The target is the chemotaxis protein CheW from Pseudomonadota.

Target sequence: MSASAVMSGTFEPPLQVEEPLQYLTFLAAQEMYAVNTLSVREIIEYNQVTSVPMMPAFLRGVINLRGSVVPVVDLKARFGQGTTVLGSRTCIVILEAAKEGESQVLGVVVDSVSEVIEILDADIKPAPAFGNHIRTDFIRGMTKVRGDFVTLLQIEHVLCVDEMAGLMKV

Starting binder sequence: RSRKERIREYAPRYPEFMRKIAEKIADELDDDDDDDVDEVLRALAEEFRKSGSSFQDFLAFLRFMYELKKAANQ

The predicted pose of the binder on its target:
């Protein structure tokens, strides 16, 4: 299981030594989701979000994060399931996604953050073709953690700015 | 300071597309000091919807909107 069989003097990959990737799990709309921790810059307590008019309902507004203005998406609303009800555990997860070689930093509102877990790529199953609670293009895959399903998000699709701009209301 | 003056104060910090939007909206505002900041922000949003859709354009627009709204609270 470990990578103890390292290559003997040339770069030829051995039989695959698969390293698990780390995922941050969280609740949104009472369902468990996860994102790759490499996309997570930080997690902050929900506080003061400045609303911006004419935006889609799922764009809760913007925050000032140490001098940088960061858009804040309500994940429950992005999933078409109403607005997140603020509670004592409500957080903003600051995510960084790459698109066309550019870094895009946005926050997402979640009901609560749970834990960091390790998931082998081989344990990620494709989402069913039908019956998903959210758009299928938002789903990277699914896995089970301690008997509960966790939906891994395709975060660059969830946070697609071109779609957000096209949904601006007049 | 009026909303018109604040728009013109902040616009030079932004890309040309945002400056053009800002100047257009500033020119359309009455010289009244009492313009509702949300109405100004709506006018800016309507104008942005016509012209820009890249992520950098969208982010610049949101930063401009935030700065105007923050300044209204001073």
């Amino acid at each position: 299981m470990s990578a103890s069989a390292v290559m003997s003097g040339t770069f030829e990959p051995p039989l695959q030594v698969e390293e698990p990737l780390q995922y941050l799990t969280f609740l949104a709309a009472q369902e468990m989701y996860a994102v790759n921790t490499l996309s997570v810059r930080e997690i902050i307590e929900y506080n003061q979000v400045t609303s911006v008019p004419m935006m889609p309902a799922f764009l809760r507004g913007v925050i000032n994060l140490r001098g940088s203005v960061v858009p804040v998406v309500d994940l429950k609303a992005r999933f078409g399931q109403g607005t997140t009800v603020l509670g004592s555990r409500t957080c903003i997860v600051i995510l960084e996604a790459a698109k066309e070689g550019e870094s895009q930093v946005l926050g997402v509102v979640v009901d609560s953050v749970s834990e960091v877990i390790e998931i082998l790529d081989a344990d990620i199953k494709p989402a069913p073709a039908f019956g998903n609670h959210i758009r299928t293009d938002f789903i990277r895959g699914m896995t089970k953690v301690r008997g509960d399903f966790v939906t891994l998000l395709q975060i660059e699709h969830v946070l697609c700015v071109d779609e957000m701009a096209g949904l601006m209301k007049v | 300071r009026s909303r018109k003056e604040r728009i013109r104060e902040y616009a030079p910090r932004y890309p040309e597309f945002m400056r053009k939007i800002a100047e257009k909206i500033a020119d359309e505002l009455d010289d009244d000091d009492d313009d509702d900041v949300d109405e100004v922000l709506r006018a800016l949003a309507e104008e942005f919807r016509k012209s820009g859709s890249s992520f950098q354009d969208f982010l610049a627009f949101l930063r401009f909107m935030y700065e105007l709204k923050k300044a209204a609270n001073q």

All structures and binding effects here are predictions, made by evaluating computer-modelled interfaces rather than by measurement.

## Step 1: F58Y and L62I

What happens when the binder takes the substitutions F58Y and L62I? Both sit in its helix 4, where F58 rests on the target's M55 and L59, and L62 on the target's V52, L59, V62 and P71.

The pair is predicted to weaken binding, so the starting sequence remains the best design so far. No reliable bound structure emerges. A hydroxyl or a differently branched side chain may fit this hydrophobic patch poorly.

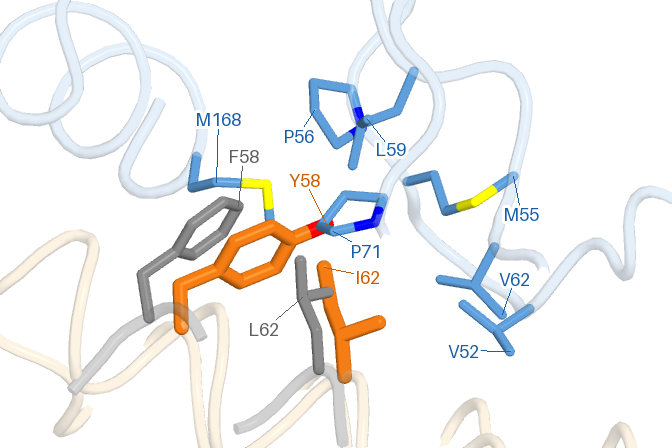
F58Y and L62I near target V52, M55, L59, V62 and P71, with old side chains gray, new ones orange and target residues blue. Only one of the repeated predictions is pictured each time, with dashes for its possible hydrogen bonds; the text goes by what most predictions agree on, which may be fewer bonds.

## Step 2: L41I and S54P

How do L41I and S54P fare? The binder's L41, in helix 3, leans on target P53, while its loop residue S54 only grazes target D162.

They are predicted to be harmful and are dropped. The binder's placement becomes uncertain, perhaps because isoleucine meets P53 differently or proline constrains the loop before helix 4.

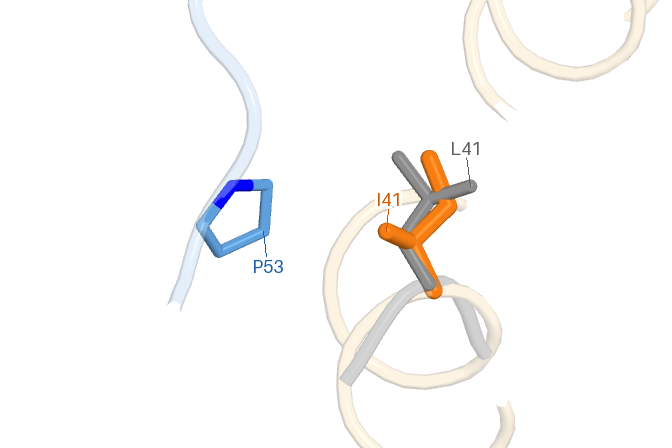
L41I beside target P53.

## Step 3: A45P and R49V

What about A45P and R49V, both in helix 3? A45 touches the target's M54, and R49 lies along its M168 and V170.

This combination is predicted to impair binding and is set aside. There is no trustworthy complex to inspect, but proline tends to disrupt helices, and valine lacks arginine's reach.

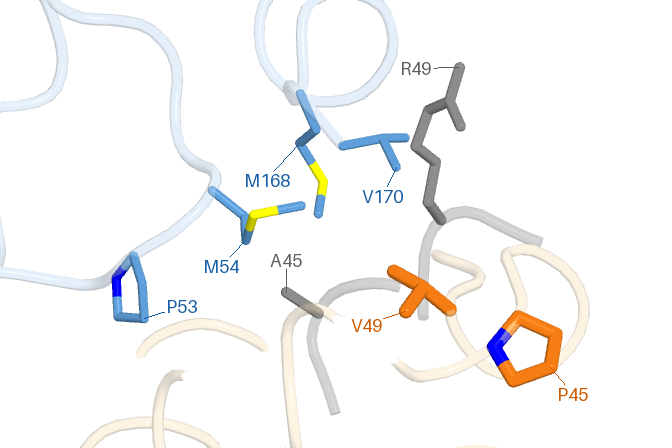
A45P and R49V overlaid on the earlier pose, near target P53, M54, M168 and V170.

## Step 4: A45F and Y66I

What comes of pairing A45F with Y66I? A45 sits against target M54, and Y66, in helix 4, spans target T50, V62, N64 and V69.

The pair is predicted to be severely damaging and is rejected. The model cannot settle on a binding arrangement. Phenylalanine may crowd M54, while isoleucine probably cannot cover the surface that tyrosine does.

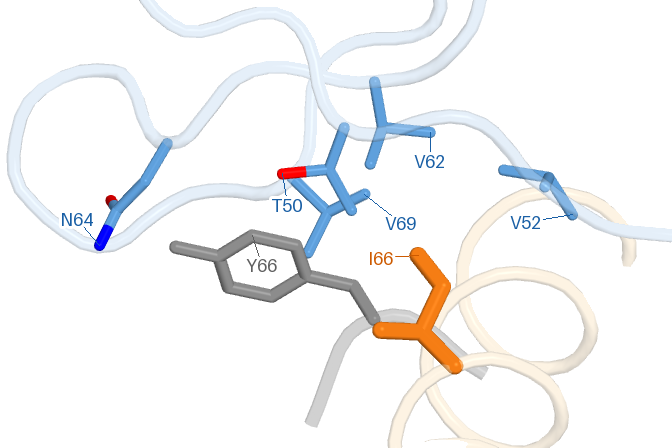
Y66I among target T50, V52, V62, N64 and V69.

## Step 5: S53N and F61Y

What effect do S53N and F61Y have? The binder's loop residue S53 makes no lasting contact with CheW, while F61 in helix 4 meets target M55.

Together they are predicted to weaken binding, and neither is kept. With no dependable structure, the cause stays open between an altered loop and a larger ring beside M55.

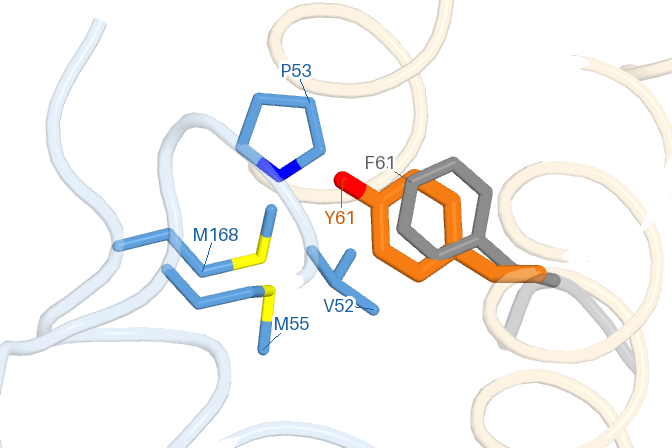
F61Y near target V52, P53, M55 and M168.

## Step 6: F61L and L62G

How does helix 4 respond to F61L and L62G? F61 contacts the target's M55, and L62 nestles among its V52, L59, V62 and P71.

The substitutions are predicted to be harmful and are discarded. The complex is poorly defined. Glycine is a plausible cause, since it removes a central hydrophobic side chain and loosens helices, but it is not tested alone.

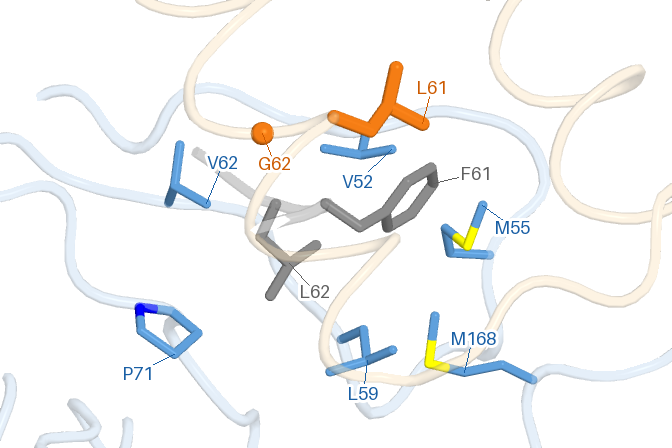
F61L and L62G near target V52, M55, L59, V62 and P71.

## Step 7: A45E and R63Q

What follows from A45E and R63Q? A45 faces target M54, and R63, in helix 4, rests against target V69.

Binding is predicted to weaken sharply, so the starting design stays. No convincing bound arrangement appears. Glutamine can still lay its methylene groups against valine, so suspicion falls more on the larger, charged glutamate beside M54.

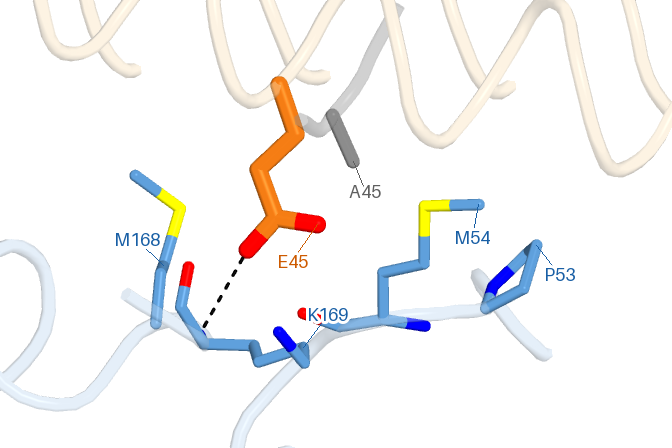
A45E near target P53, M54, M168 and K169.

## Step 8: F58L and L62Y

What if F58L and L62Y move the aromatic ring one turn along helix 4? F58 covers the target's M55 and L59, and L62 touches its V52, L59, V62 and P71.

The exchange is predicted to impair binding and is not adopted. Again the binder has no reliable placement. Every variant replacing L62 has fared worse, suggesting that leucine's shape matters, although each also carries another substitution.

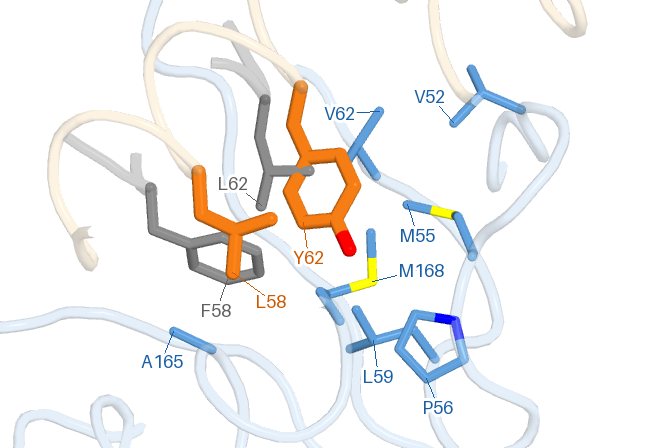
F58L and L62Y near target V52, M55, L59 and V62.

## Step 9: Positions 41, 55, 58 and 59

How do L41R, F55V, F58W and L59N work together? L41 touches target P53, and F55, early in helix 4, lies on target Q104, L106 and V161. F58 meets the target's M55 and L59, and the binder's own L59 meets target P71.

The set is predicted to be highly damaging and is dropped. The modelled complex is too uncertain to assign blame. Making two hydrophobic contacts polar while resizing two others probably spoils the fit.

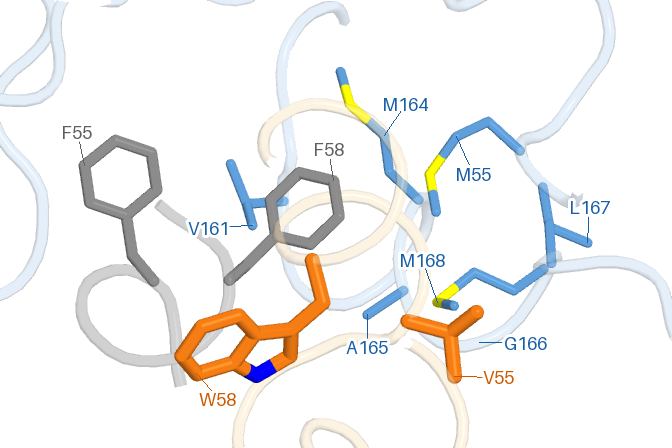
F55V and F58W overlaid on the earlier pose, near target M55, V161, A165 and M168.

## Step 10: R63A and M65L

What do R63A and M65L do in helix 4? R63 lies against the target's V69, and M65 against its V52 and P53.

They are predicted to weaken binding and are left behind. No dependable structure results. Alanine may be too short to reach V69, and branched leucine may adapt less readily than methionine.

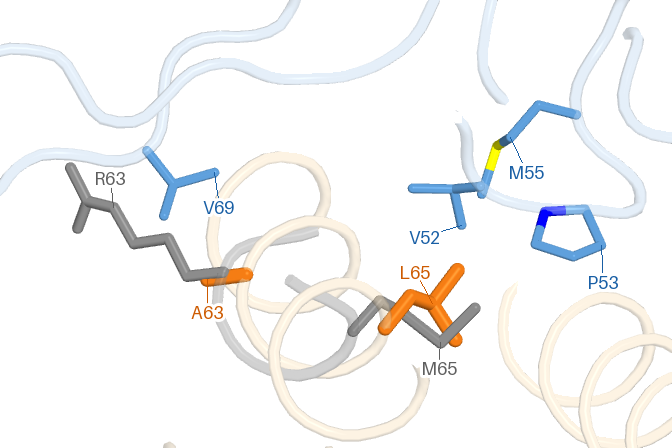
R63A and M65L near target V52, P53 and V69.

## Step 11: S53G and K69P

Where do S53G and K69P lead? S53 has no steady partner on CheW. K69, late in helix 4, rests on target T50 and hydrogen-bonds to target S51, including its backbone.

The pair is predicted to impair binding greatly and is rejected. The binder's position is unresolved. Proline cannot donate lysine's hydrogen bonds and likely distorts the helix, while glycine may loosen the loop.

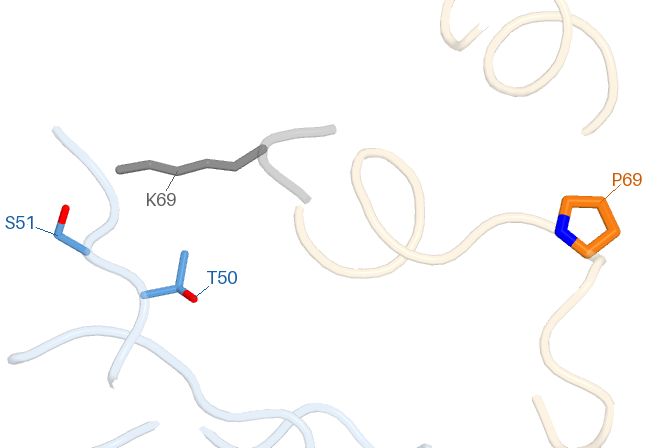
K69P overlaid on the earlier pose, beside target T50 and S51.

## Step 12: F61R and R63I

What is the result of F61R with R63I? F61 sits against target M55, and R63 against target V69.

This is predicted to be very harmful, leaving the starting sequence as the best design so far. No credible complex forms in the model. A full charge may be costly in the hydrophobic surroundings of position 61, and isoleucine is less favorable in a helix than arginine.

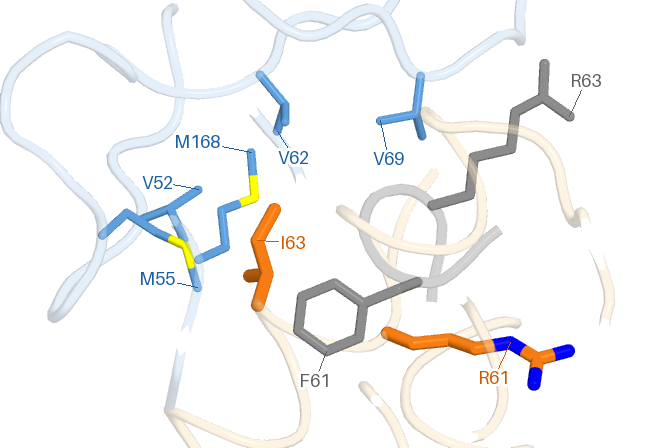
F61R and R63I near target V52, M55, V69 and M168.

## Step 13: Positions 49, 55, 61 and 63

What happens with R49K, F55K, F61H and R63Q? On the target, R49 touches M168 and V170, F55 touches Q104, L106 and V161, F61 touches M55, and R63 touches V69.

The set is predicted to be tolerated, with binding about unchanged, and is not carried forward. K49 keeps its partners and hydrogen-bonds to the backbone of target G166. K55 loses L106 but forms a salt bridge with target E102. H61 only brushes the target's M55 and M168, Q63 retains V69, and F58 gains target M164 and A165. Gains and losses may cancel. The tolerance of R63Q here also points toward A45E as the problem in step 7.

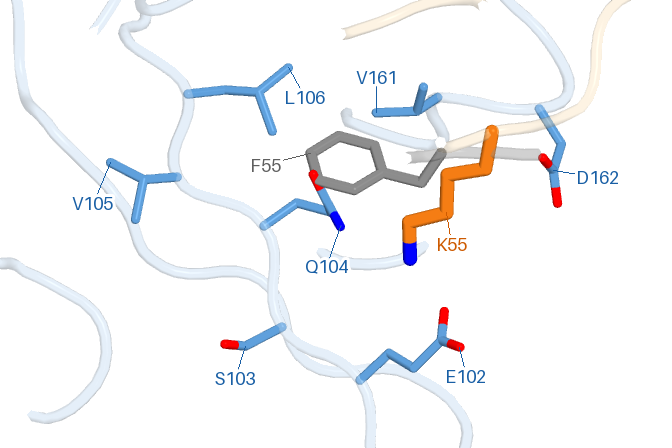
F55K near target E102, Q104, L106 and V161.

## Step 14: R42E and F48Y

How do R42E and F48Y in helix 3 turn out? R42 lies over the target's P53 and M54, and F48 against its M168.

The pair is predicted to strengthen binding, and this becomes the best design so far. E42 and Y48 keep the same partners, while the binder's L62 loses touch with target L59. The contacts do not explain the gain, and neither substitution can be credited alone.

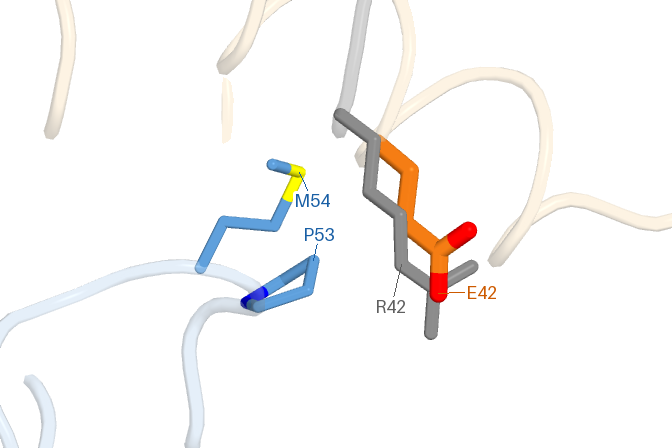
R42E beside target P53 and M54.

## Step 15: E46R and F58M

What do E46R and F58M bring to that design? E46, in helix 3, contacts target M54, while F58 now only skims the target's M55, L59 and M168.

They are predicted to be advantageous, and both join the best design so far. R46 stays on M54, and M58 settles against M168. The binder's R49 gains contact with target M55 and hydrogen bonds to the backbones of target M54 and V170. Flexible methionine may fit better than the rings or branched leucine tried at 58, and R46 could pair with E42 one turn away.

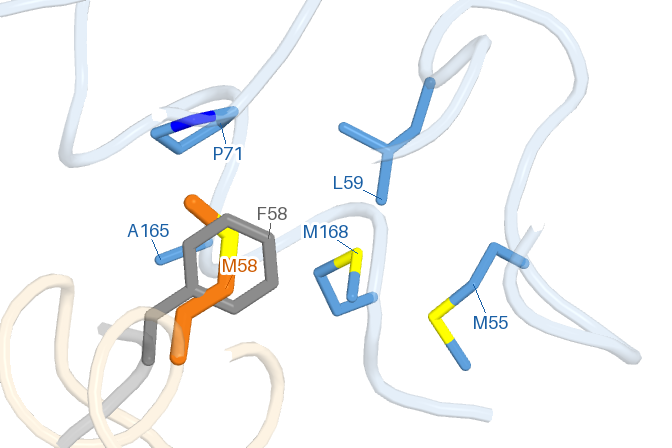
F58M near target M55, L59, A165 and M168.

## Step 16: Positions 42, 45, 50 and 55

What about E42L, A45S, K50I and F55N? E42 rests on target P53 and M54, and F55 on target Q104, L106 and V161. A45 now lightly touches target P53, M54 and M55, and K50 in helix 3 grazes target K169.

The group is predicted to weaken binding drastically and is discarded. It yields no reliable structure. Asparagine may be too short and polar to cover V161, and serine, isoleucine and asparagine all favor helices less than the residues they replace.

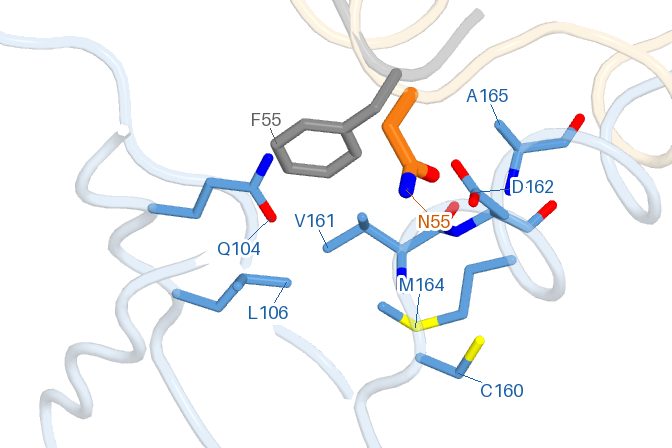
F55N overlaid on the earlier pose, near target Q104, L106 and V161.

## Step 17: Positions 38, 49, 59 and 63

How do D38E, R49K, L59M and R63Q fare? D38, in helix 3, has no stable target contact. R49 lies against target M54, M55, M168 and V170, hydrogen-bonding to the backbone of all but M55. The binder's L59 touches target P71, and R63 touches target V69.

The set is predicted to improve binding and becomes the best design so far. E38 brushes target P53, while M59 and Q63 keep their partners. K49 hydrogen-bonds to the M54 and V170 backbones and rests on target M54 and K169. The binder's G52 gains a backbone hydrogen bond to K169, M58 reaches target A165, and F55 loses L106. A better hold on CheW's C-terminal tail may be responsible, though no substitution is isolated.

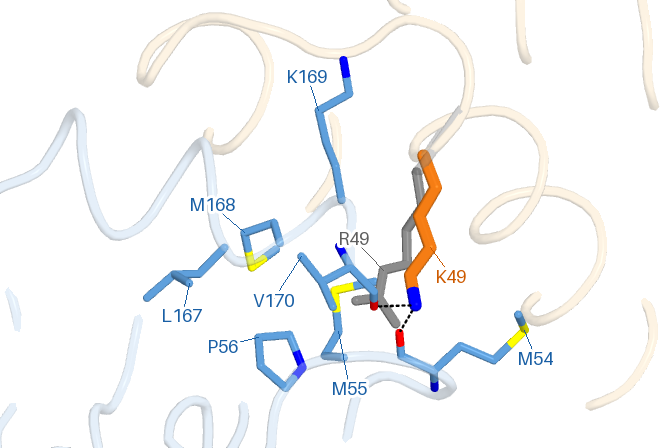
R49K near target M54, M168, K169 and V170.

## Step 18: F55R and Q56R

What comes of F55R and Q56R in helix 4? F55 lies on the target's Q104 and V161, and Q56 just reaches its E102 and Q104.

The pair is predicted to impair binding and is not kept. R55 forms salt bridges with target E102 and D162 and retains V161, but R56 finds no steady partner. K49 gains target M168 and M59 gains target Q104, yet the hydrogen bonds from K49 to target V170 and G52 to target K169 disappear. Exposed salt bridges may not repay that looser hold on the tail.

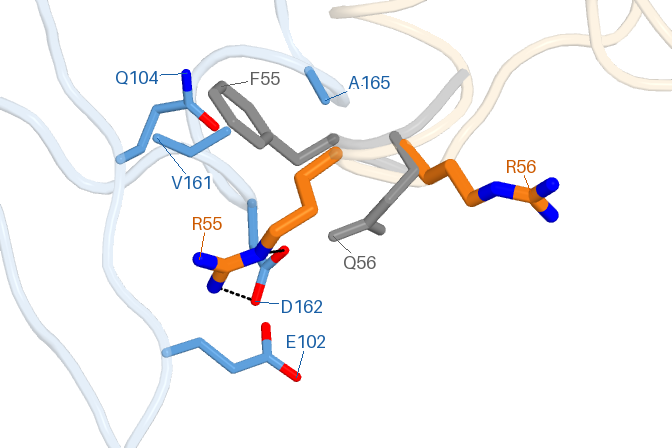
F55R and Q56R near target E102, Q104, V161 and D162.

## What CheW wants from a binder

The best design overall comes from step 17 and carries D38E, R42E, E46R, F48Y, R49K, F58M, L59M and R63Q. It is predicted to bind far more strongly than the starting design, with a confidently modelled interface.

Final binder sequence: RSRKERIREYAPRYPEFMRKIAEKIADELDDDDDDDVEEVLEALAREYKKSGSSFQDMMAFLQFMYELKKAANQ

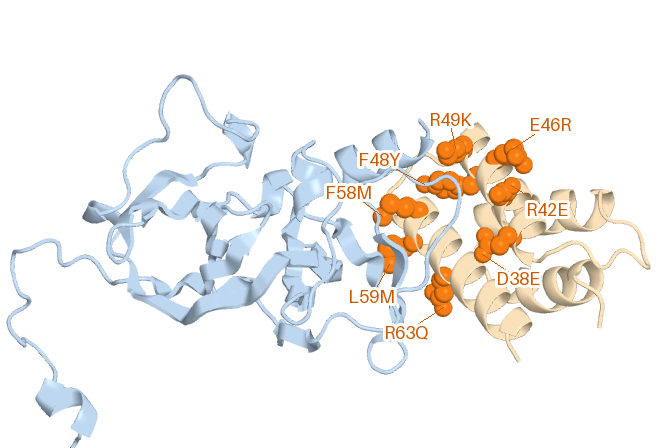
The final complex, with the target pale blue, the binder pale orange and side chains that differ from the start as orange spheres.

The predictions favor a largely hydrophobic face on helix 4. Leucine at 62 sits centrally among the target's V52, L59, V62, P71 and M168. Around it, F55 covers target Q104 and V161, flexible M58 meets A165 and M168, M59 meets P71, F61 meets V52 and M55, and M65 meets V52 and P53. On helix 3, L41 and a small A45 fit against target P53 and M54, flanked by the long side chains of E42 and R46, while Y48 rests on M168.

At the edges, the predictions favor hydrogen bonding combined with packing. Y66 covers a broad patch and bonds to target N64, K69 bonds to target S51, and Q63 lies on target V69. K49 and the G52 backbone hold the target's tail, with K49 also linking to target M54.

The predictions disfavor prolines within these helices, replacements for A45 or L62, short side chains at 49 or 55, larger rings at 58, and salt bridges gained at the expense of hydrogen bonds to the tail. Because the substitutions come in groups, each single-position preference remains an inference.